Client: The target is a putative pterin-4-alpha-carbinolamine dehydratase from Planctomycetota.

Its sequence: MTPEAPEELHVKNCISCSGEVPPLKGTDLDRLHIQIPKWSIEDEHHLSRKWSFKNFIEALDFVNQVAVIAEAEGHHPDISFSWGWVEIRIFTHKIDGLTESDFILAAKIQRVTEGDGECR

The starting nanobody, numbered sequentially along the chain: QVQLQESGGGSVQAGGSLRLSCVASGSIFSPNVMDWYRQAPGKQRELVAGINLLGDPKYGDFVKGRFTISRDNAKNTVYLQMDSLKPEDTAVYYCAAGRLGLDGSLVDYWGHGTQVTVSS

Predicted structure:
């Protein structure tokens, strides 16, 4: 059975979580997770994903590209990195859990490594 | 600024093979995407193949398993192995690269092109 596909997350904008959006649970998480399957959902609380790179400079480059995206969205991840890897963790602090904005940010971040150039 | 240099073009009989190479220079960072496009006289430019930073390939419908794109990030080089060539594959083949800029936009760079000619 093919679920109805939601609007692509990477084209949406993040929404400030001032109590207008409740924490996502259960099947709502599963529905959004389809678009970002390489991310792990931990304890219905945060998203995480780790990337491997050939060296420190490539990891740093990815971190800087992520920083640009996060600033544009007004939504910021926890980033850890070292020689050859970057780990990113995303959740909405105000509600101590997951919102659609966390999934939107994840979808935009993953396009740094997984996006295509589109037809030109 | 990223500069792209194609090589490997030339003339070949139908059924033959060619391997195109494209080297990206001018930056210590790998382009987020690297693509091959082609344009025959009087036709629109069309995507042949693309490859993202993780090495995931994408092909135009006309390729039908005949071409293989690959990427060596250590050398900032993308390859296009073209097998079972047909006269309709005759075109100028262009290397293109996309790099995420500091303003969040994907900046496109184009090579000068290399001629591929397939004789009956």
């Amino acid at each position: 059975m093919t679920p109805e596909a939601p609007e692509e997350l990477h084209v949406k904008n993040c929404i400030s979580c001032s109590g207008e959006v409740p924490p996502l649970k259960g099947t709502d998480l599963d529905r959004l997770h389809i678009q970002i399957p390489k991310w792990s959902i931990e304890d219905e609380h945060h998203l995480s994903r780790k990337w491997s790179f050939k060296n420190f400079i490539e990891a740093l480059d990815f971190v800087n590209q992520v920083a640009v995206i996060a600033e544009a969205e007004g939504h910021h991840p926890d980033i850890s990195f070292s020689w050859g890897w970057v780990e990113i963790r995303i959740f909405t602090h105000k509600i101590d859990g997951l919102t659609e904005s966390d999934f939107i940010l994840a979808a935009k971040i993953q396009r740094v490594t997984e996006g295509d150039g589109e037809c030109r | 600024q990223v500069q792209l240099q194609e090589s490997g073009g030339g003339s070949v009989q139908a059924g033959g093979s060619l391997r195109l190479s494209c080297v990206a220079s001018g930056s210590i960072f790998s382009p987020n995407v690297m693509d091959w496009y082609r344009q025959a006289p009087g036709k629109q430019r069309e995507l042949v193949a693309g490859i993202n930073l993780l090495g995931d390939p994408k092909y135009g419908d006309f390729v039908k398993g005949r071409f293989t794109i690959s990427r060596d990030n250590a050398k900032n080089t993308v390859y296009l192995q073209m097998d079972s060539l047909k006269p309709e594959d005759t075109a100028v083949y262009y290397c293109a690269a996309g790099r995420l800029g500091l303003d969040g936009s994907l900046v496109d760079y184009w090579g000068h092109g290399t001629q591929v000619t397939v004789s009956s």

Where is the site?

Consultant: It spans the target's helix around Asp61 and Gln65, which faces the binder's CDR1 and CDR3, and the tail from Val112 to Arg120, which meets CDR1, CDR2, CDR3 and the framework. All structures and outcomes here are computed predictions, not experimental measurements.

Client: What do the swaps D35S and N52D do?

Consultant: They bring a predicted loss. The binder's Asp35 in CDR1 forms a salt bridge with target Arg120, while Asn52 in CDR2 lies against target Thr113 and Glu114. The variant has no reliable placement. Serine gives up the charge pairing and aspartate may repel Glu114, so either could be responsible.

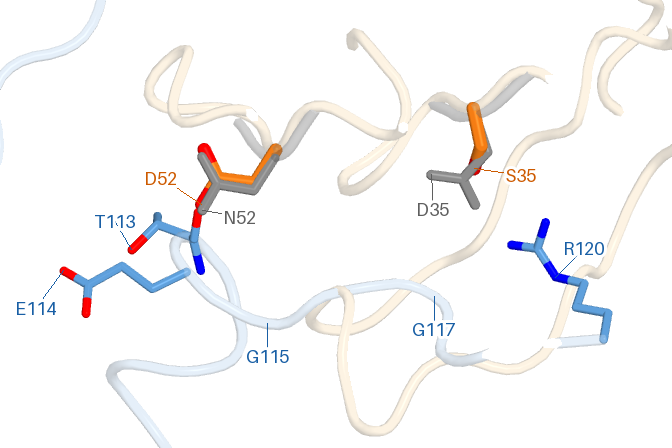
N52D and D35S overlaid on the earlier pose near target Thr113, Glu114 and Arg120, with old side chains gray, new ones orange and target residues blue. Here and below, any dashes link polar atoms that lie close in one sampled model; the text counts only contacts that most of the models share.

Client: And G98L with G101L, in CDR3?

Consultant: A predicted gain, making this the working design. Both leucines only graze the target, Leu98 at Gly115 and Arg120, Leu101 at Val68; of the glycines, only Gly98 brushed it. The binder shifts, its Phe29 gaining target Gln65 and Val68 while its Lys58 loses a salt bridge to target Asp116. The benefit may come from that repositioning.

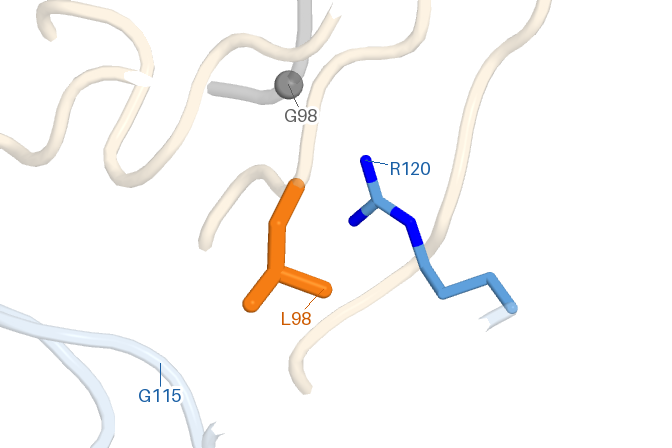
G98L beside target Gly115 and Arg120.

Client: What about S30A and R99V?

Consultant: The pair gives a predicted gain and is carried forward. In CDR1, Ser30 only skims target Asp61 and Gln65, whereas Ala30 hydrogen-bonds to Asp61 through its backbone. In CDR3, Arg99 has by now no lasting target contact, and neither does valine. The new bond may help, but neither swap is isolated.

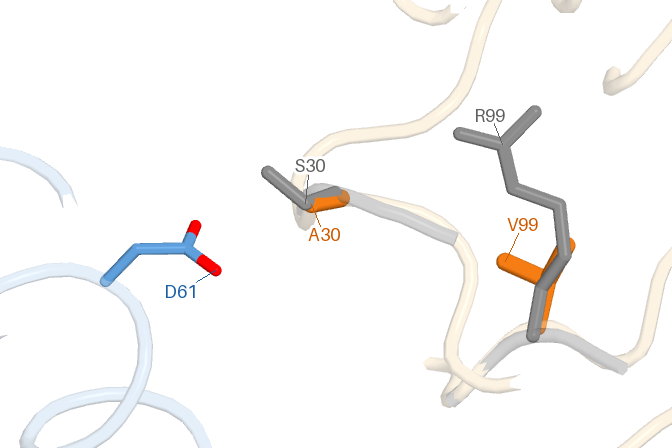
S30A and R99V with target Asp61.

Client: Suppose we make F29G and D103G?

Consultant: That is a predicted loss. The binder's Phe29 covers target Asp61, Asn64, Gln65 and Val68, but glycine just brushes Asp61 and Gln65. CDR3 position 103 grazes target Ala72 either way, so the missing ring is the likelier cause.

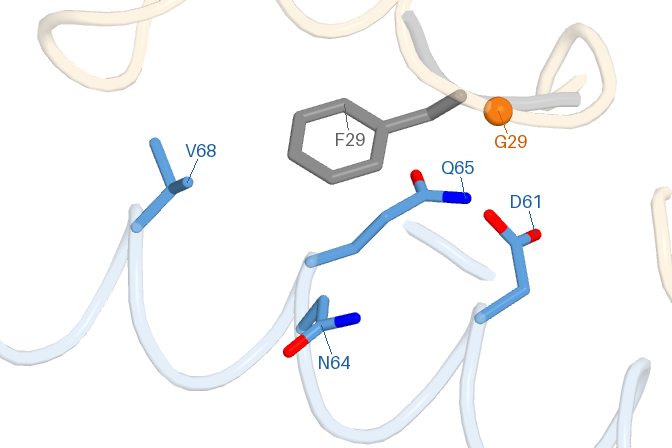
F29G beside target Asp61, Asn64, Gln65 and Val68.

Client: How do L54W and K58S fare, in CDR2?

Consultant: They produce a large predicted loss. The binder's Leu54 nestles against target Trp51, Phe53 and Thr113. Tryptophan leaves Trp51 and reaches Phe62 and its neighbors, while Ser58 drops lysine's faint contact with target Gly117. The binder moves, and its Phe29 loses target Asn64, Gln65 and Val68. The bulky ring may gain its contacts at the expense of the overall fit.

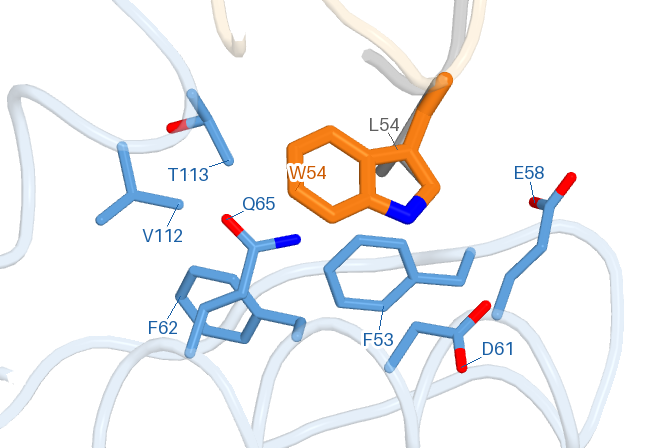
L54W near target Phe53, Phe62 and Thr113, with the old binder overlaid on the new pose.

Client: What happens with A30S and V33I, in CDR1?

Consultant: The prediction is essentially unchanged, so the working design stays. Ser30 keeps the backbone bond to target Asp61 and adds one to Gln65. Ile33 rests against target Glu114 and Gly115, where valine only skimmed Gly115. However, binder Asn52 loses target Glu114 and binder Leu53 loses its backbone bond to target Thr113, perhaps cancelling the benefit.

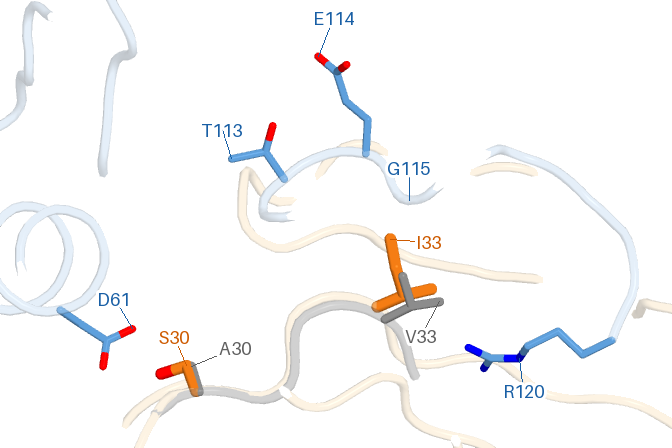
V33I and A30S near target Asp61, Glu114 and Gly115.

Client: And D35N with L54G?

Consultant: A large predicted loss, with no dependable pose to inspect. Asparagine lacks the charge that pairs binder Asp35 with target Arg120, and glycine removes the side chain lying against target Trp51 and Phe53. The blame cannot be divided between them.

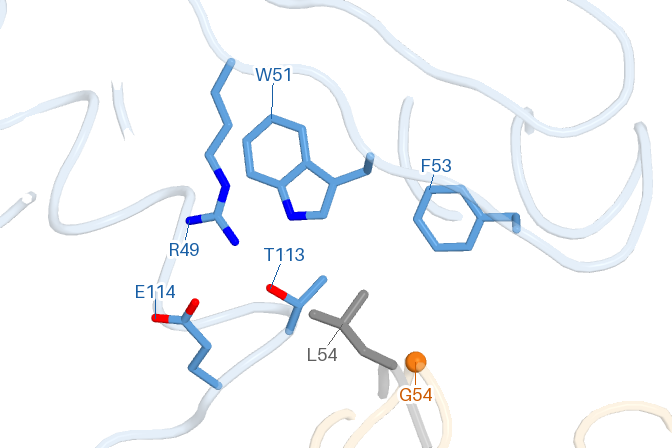
L54G near target Trp51, Phe53 and Thr113.

Client: What does D108Y do alone?

Consultant: It yields no clear predicted gain or loss and is not kept. This CDR3 aspartate forms a salt bridge with target Arg120; tyrosine lies against target Gly117 and Glu118 instead. Binder Asp35 also loses its bridge to Arg120, while binder Ala30 gains a backbone bond to target Gln65. Those bridges therefore appear replaceable.

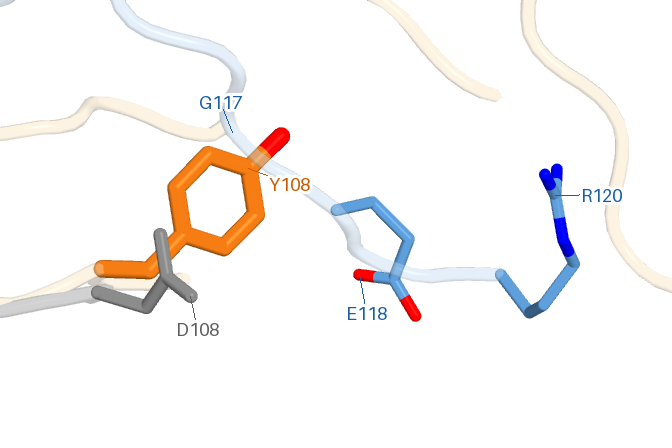
D108Y with target Gly117, Glu118 and Arg120.

Client: How about N52S and G104R?

Consultant: Together they cause a large predicted loss. Binder Asn52 sits against target Thr113 and Glu114, but the shorter serine hardly reaches Thr113, and binder Leu53 loses its backbone bond there. In CDR3, Gly104 skims target Val68 and Ala72, whereas arginine leans on Ala72. A looser hold on the tail or a charge beside nonpolar residues could explain it.

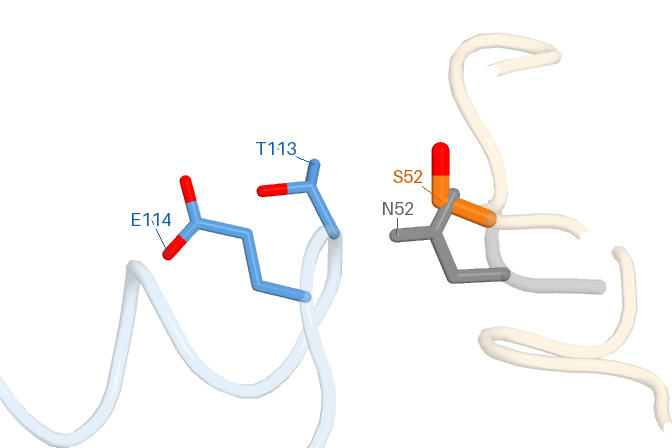
N52S beside target Thr113 and Glu114.

Client: What comes of F29K with D35H?

Consultant: The predicted loss is large, and the binder finds no convincing position. Lysine replaces the ring on the target's helix with a flexible, charged chain, and histidine is a poor partner for target Arg120. Both could contribute.

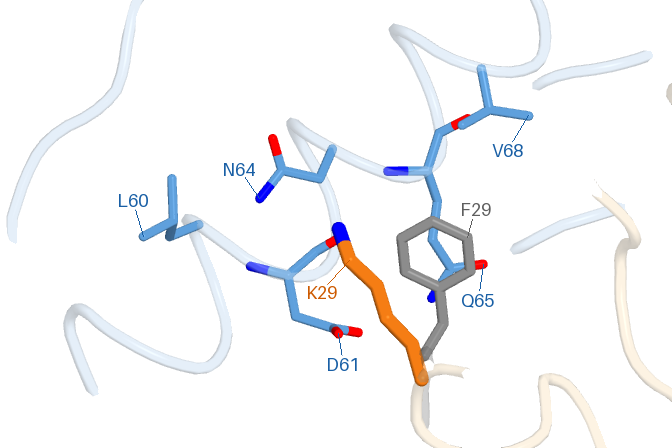
F29K overlaid on the earlier pose near target Asp61, Asn64, Gln65 and Val68.

Client: And the trial with L53Y and L102I?

Consultant: It ends in a predicted loss. In CDR2, Leu53 touches target Thr113 and bonds to its backbone. Tyrosine lacks that bond but reaches target Phe53 and hydrogen-bonds to Asp61 and Gln65, while binder Leu54 loses target Trp51. CDR3 position 102 grazes target Val68 either way. The new bonds may not repay the disturbance to Leu54.

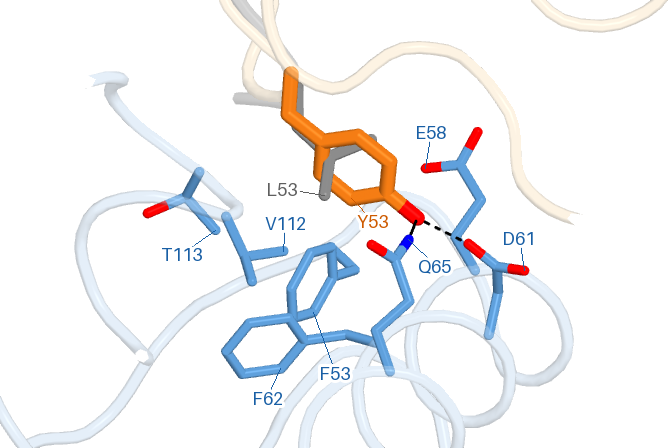
L53Y among target Phe53, Asp61, Gln65 and Thr113.

Client: What about F29R by itself?

Consultant: This swap gives a large predicted loss. Arginine forms a salt bridge with target Asp61 and still touches Gln65, but gives up the ring's contacts with Asn64 and Val68. Charge pairing apparently cannot replace that broad coverage.

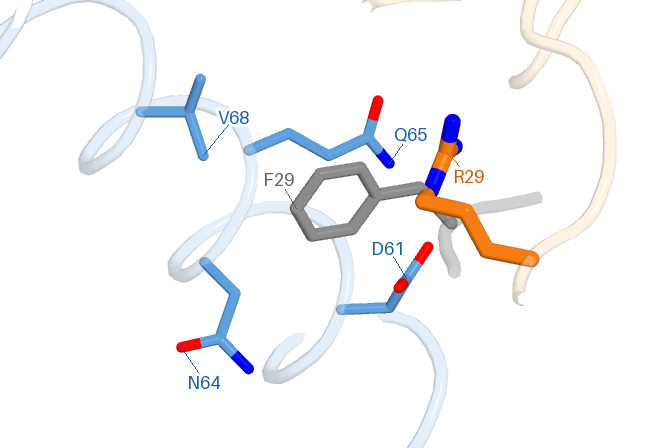
F29R with target Asp61, Asn64, Gln65 and Val68.

Client: And F29V?

Consultant: Here too the predicted loss is large, with no trustworthy pose. Valine is nonpolar but probably too short to span target Asp61 to Val68 as phenylalanine does. Hydrophobicity alone seems insufficient.

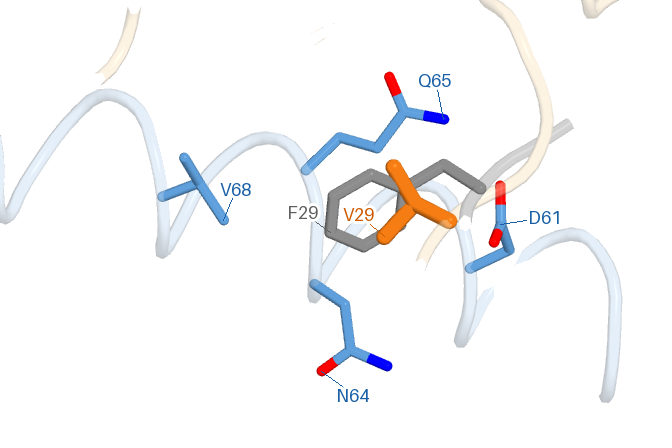
F29V facing target Asp61, Asn64, Gln65 and Val68.

Client: What of F29S with N52G?

Consultant: A large predicted loss follows, and the complex cannot be placed reliably. Serine removes the ring from the target's helix, and glycine removes the side chain against target Thr113 and Glu114. The single swaps at binder position 29 suggest that losing the ring could suffice, though the contacts don't explain why the trial with glycine there suffers less.

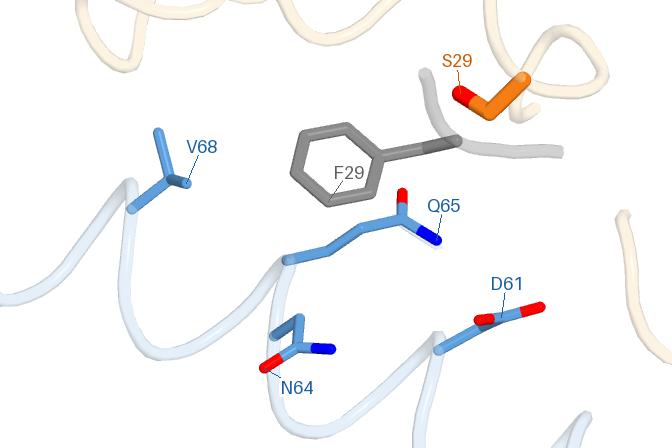
F29S near target Asp61, Asn64, Gln65 and Val68.

Client: How do L54D and L100R do?

Consultant: They lead to a large predicted loss, without a credible pose. Binder Leu54 lies against target Trp51 and Phe53, and Leu100 in CDR3 against target Gln65, Val68 and Ile69. Each swap puts a charge on a largely nonpolar patch, where shedding water is probably costly.

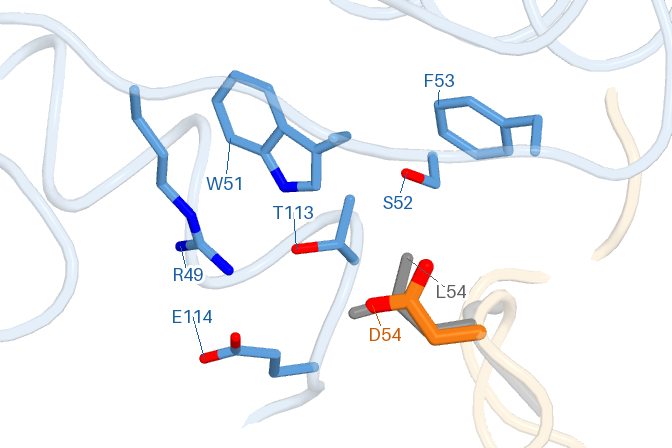
L54D overlaid on the earlier pose near target Trp51, Phe53 and Thr113.

Client: And G104A?

Consultant: It earns a predicted gain and becomes the working design. Where glycine only brushes target Val68 and Ala72, alanine's methyl group settles against Val68. Binder Ala30 gains a backbone bond to target Gln65, although binder Leu53 loses its bond to target Thr113. A small nonpolar addition seems to suit this spot, and may also steady the loop.

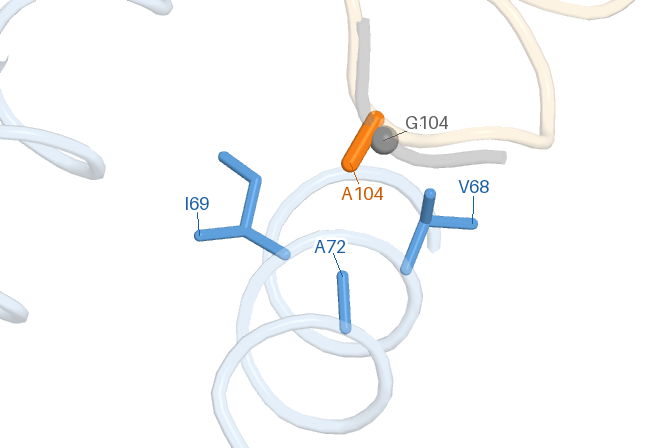
G104A with target Val68, Ile69 and Ala72.

Client: Which design is best overall?

Consultant: The one carrying S30A, G98L, R99V, G101L and G104A. It shows a large predicted gain over the start, with a confidently modelled interface.

Its sequence: QVQLQESGGGSVQAGGSLRLSCVASGSIFAPNVMDWYRQAPGKQRELVAGINLLGDPKYGDFVKGRFTISRDNAKNTVYLQMDSLKPEDTAVYYCAALVLLLDASLVDYWGHGTQVTVSS

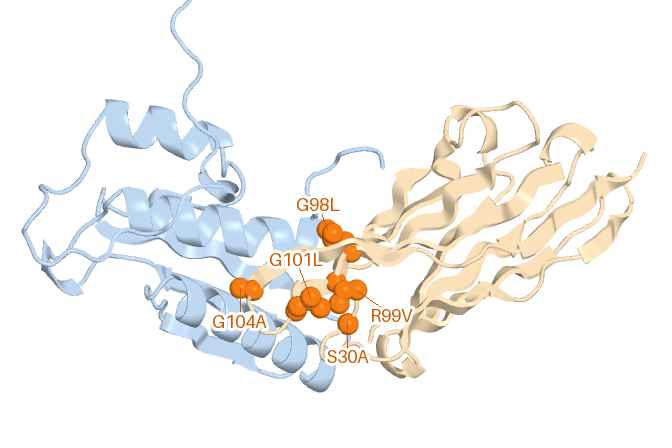
The final complex, with the target pale blue, the binder pale orange and side chains that differ from the start as orange spheres.

Client: So what does this target want from a binder?

Consultant: The predictions favor nonpolar coverage of the target's helix around Gln65 and Val68. Phenylalanine at binder position 29 has the clearest support, since arginine and valine each give a large predicted loss alone. Beside it, they favor alanine at 104 and the retained Leu100.

They also favor keeping binder Leu54 against target Trp51 and Phe53, and binder Asn52 and Leu53 at target Thr113, though these positions only change in paired swaps. Binder Asp35 and Asp108 complement target Arg120, but their salt bridges can be traded for other contacts.

The changes to avoid are shrinking or charging binder position 29 and, more tentatively, placing charges on the nonpolar patches or larger rings at binder positions 53 and 54. Extra contacts bring no predicted gain in the trials where they come at the cost of the binder's fit at Phe29 or Leu54.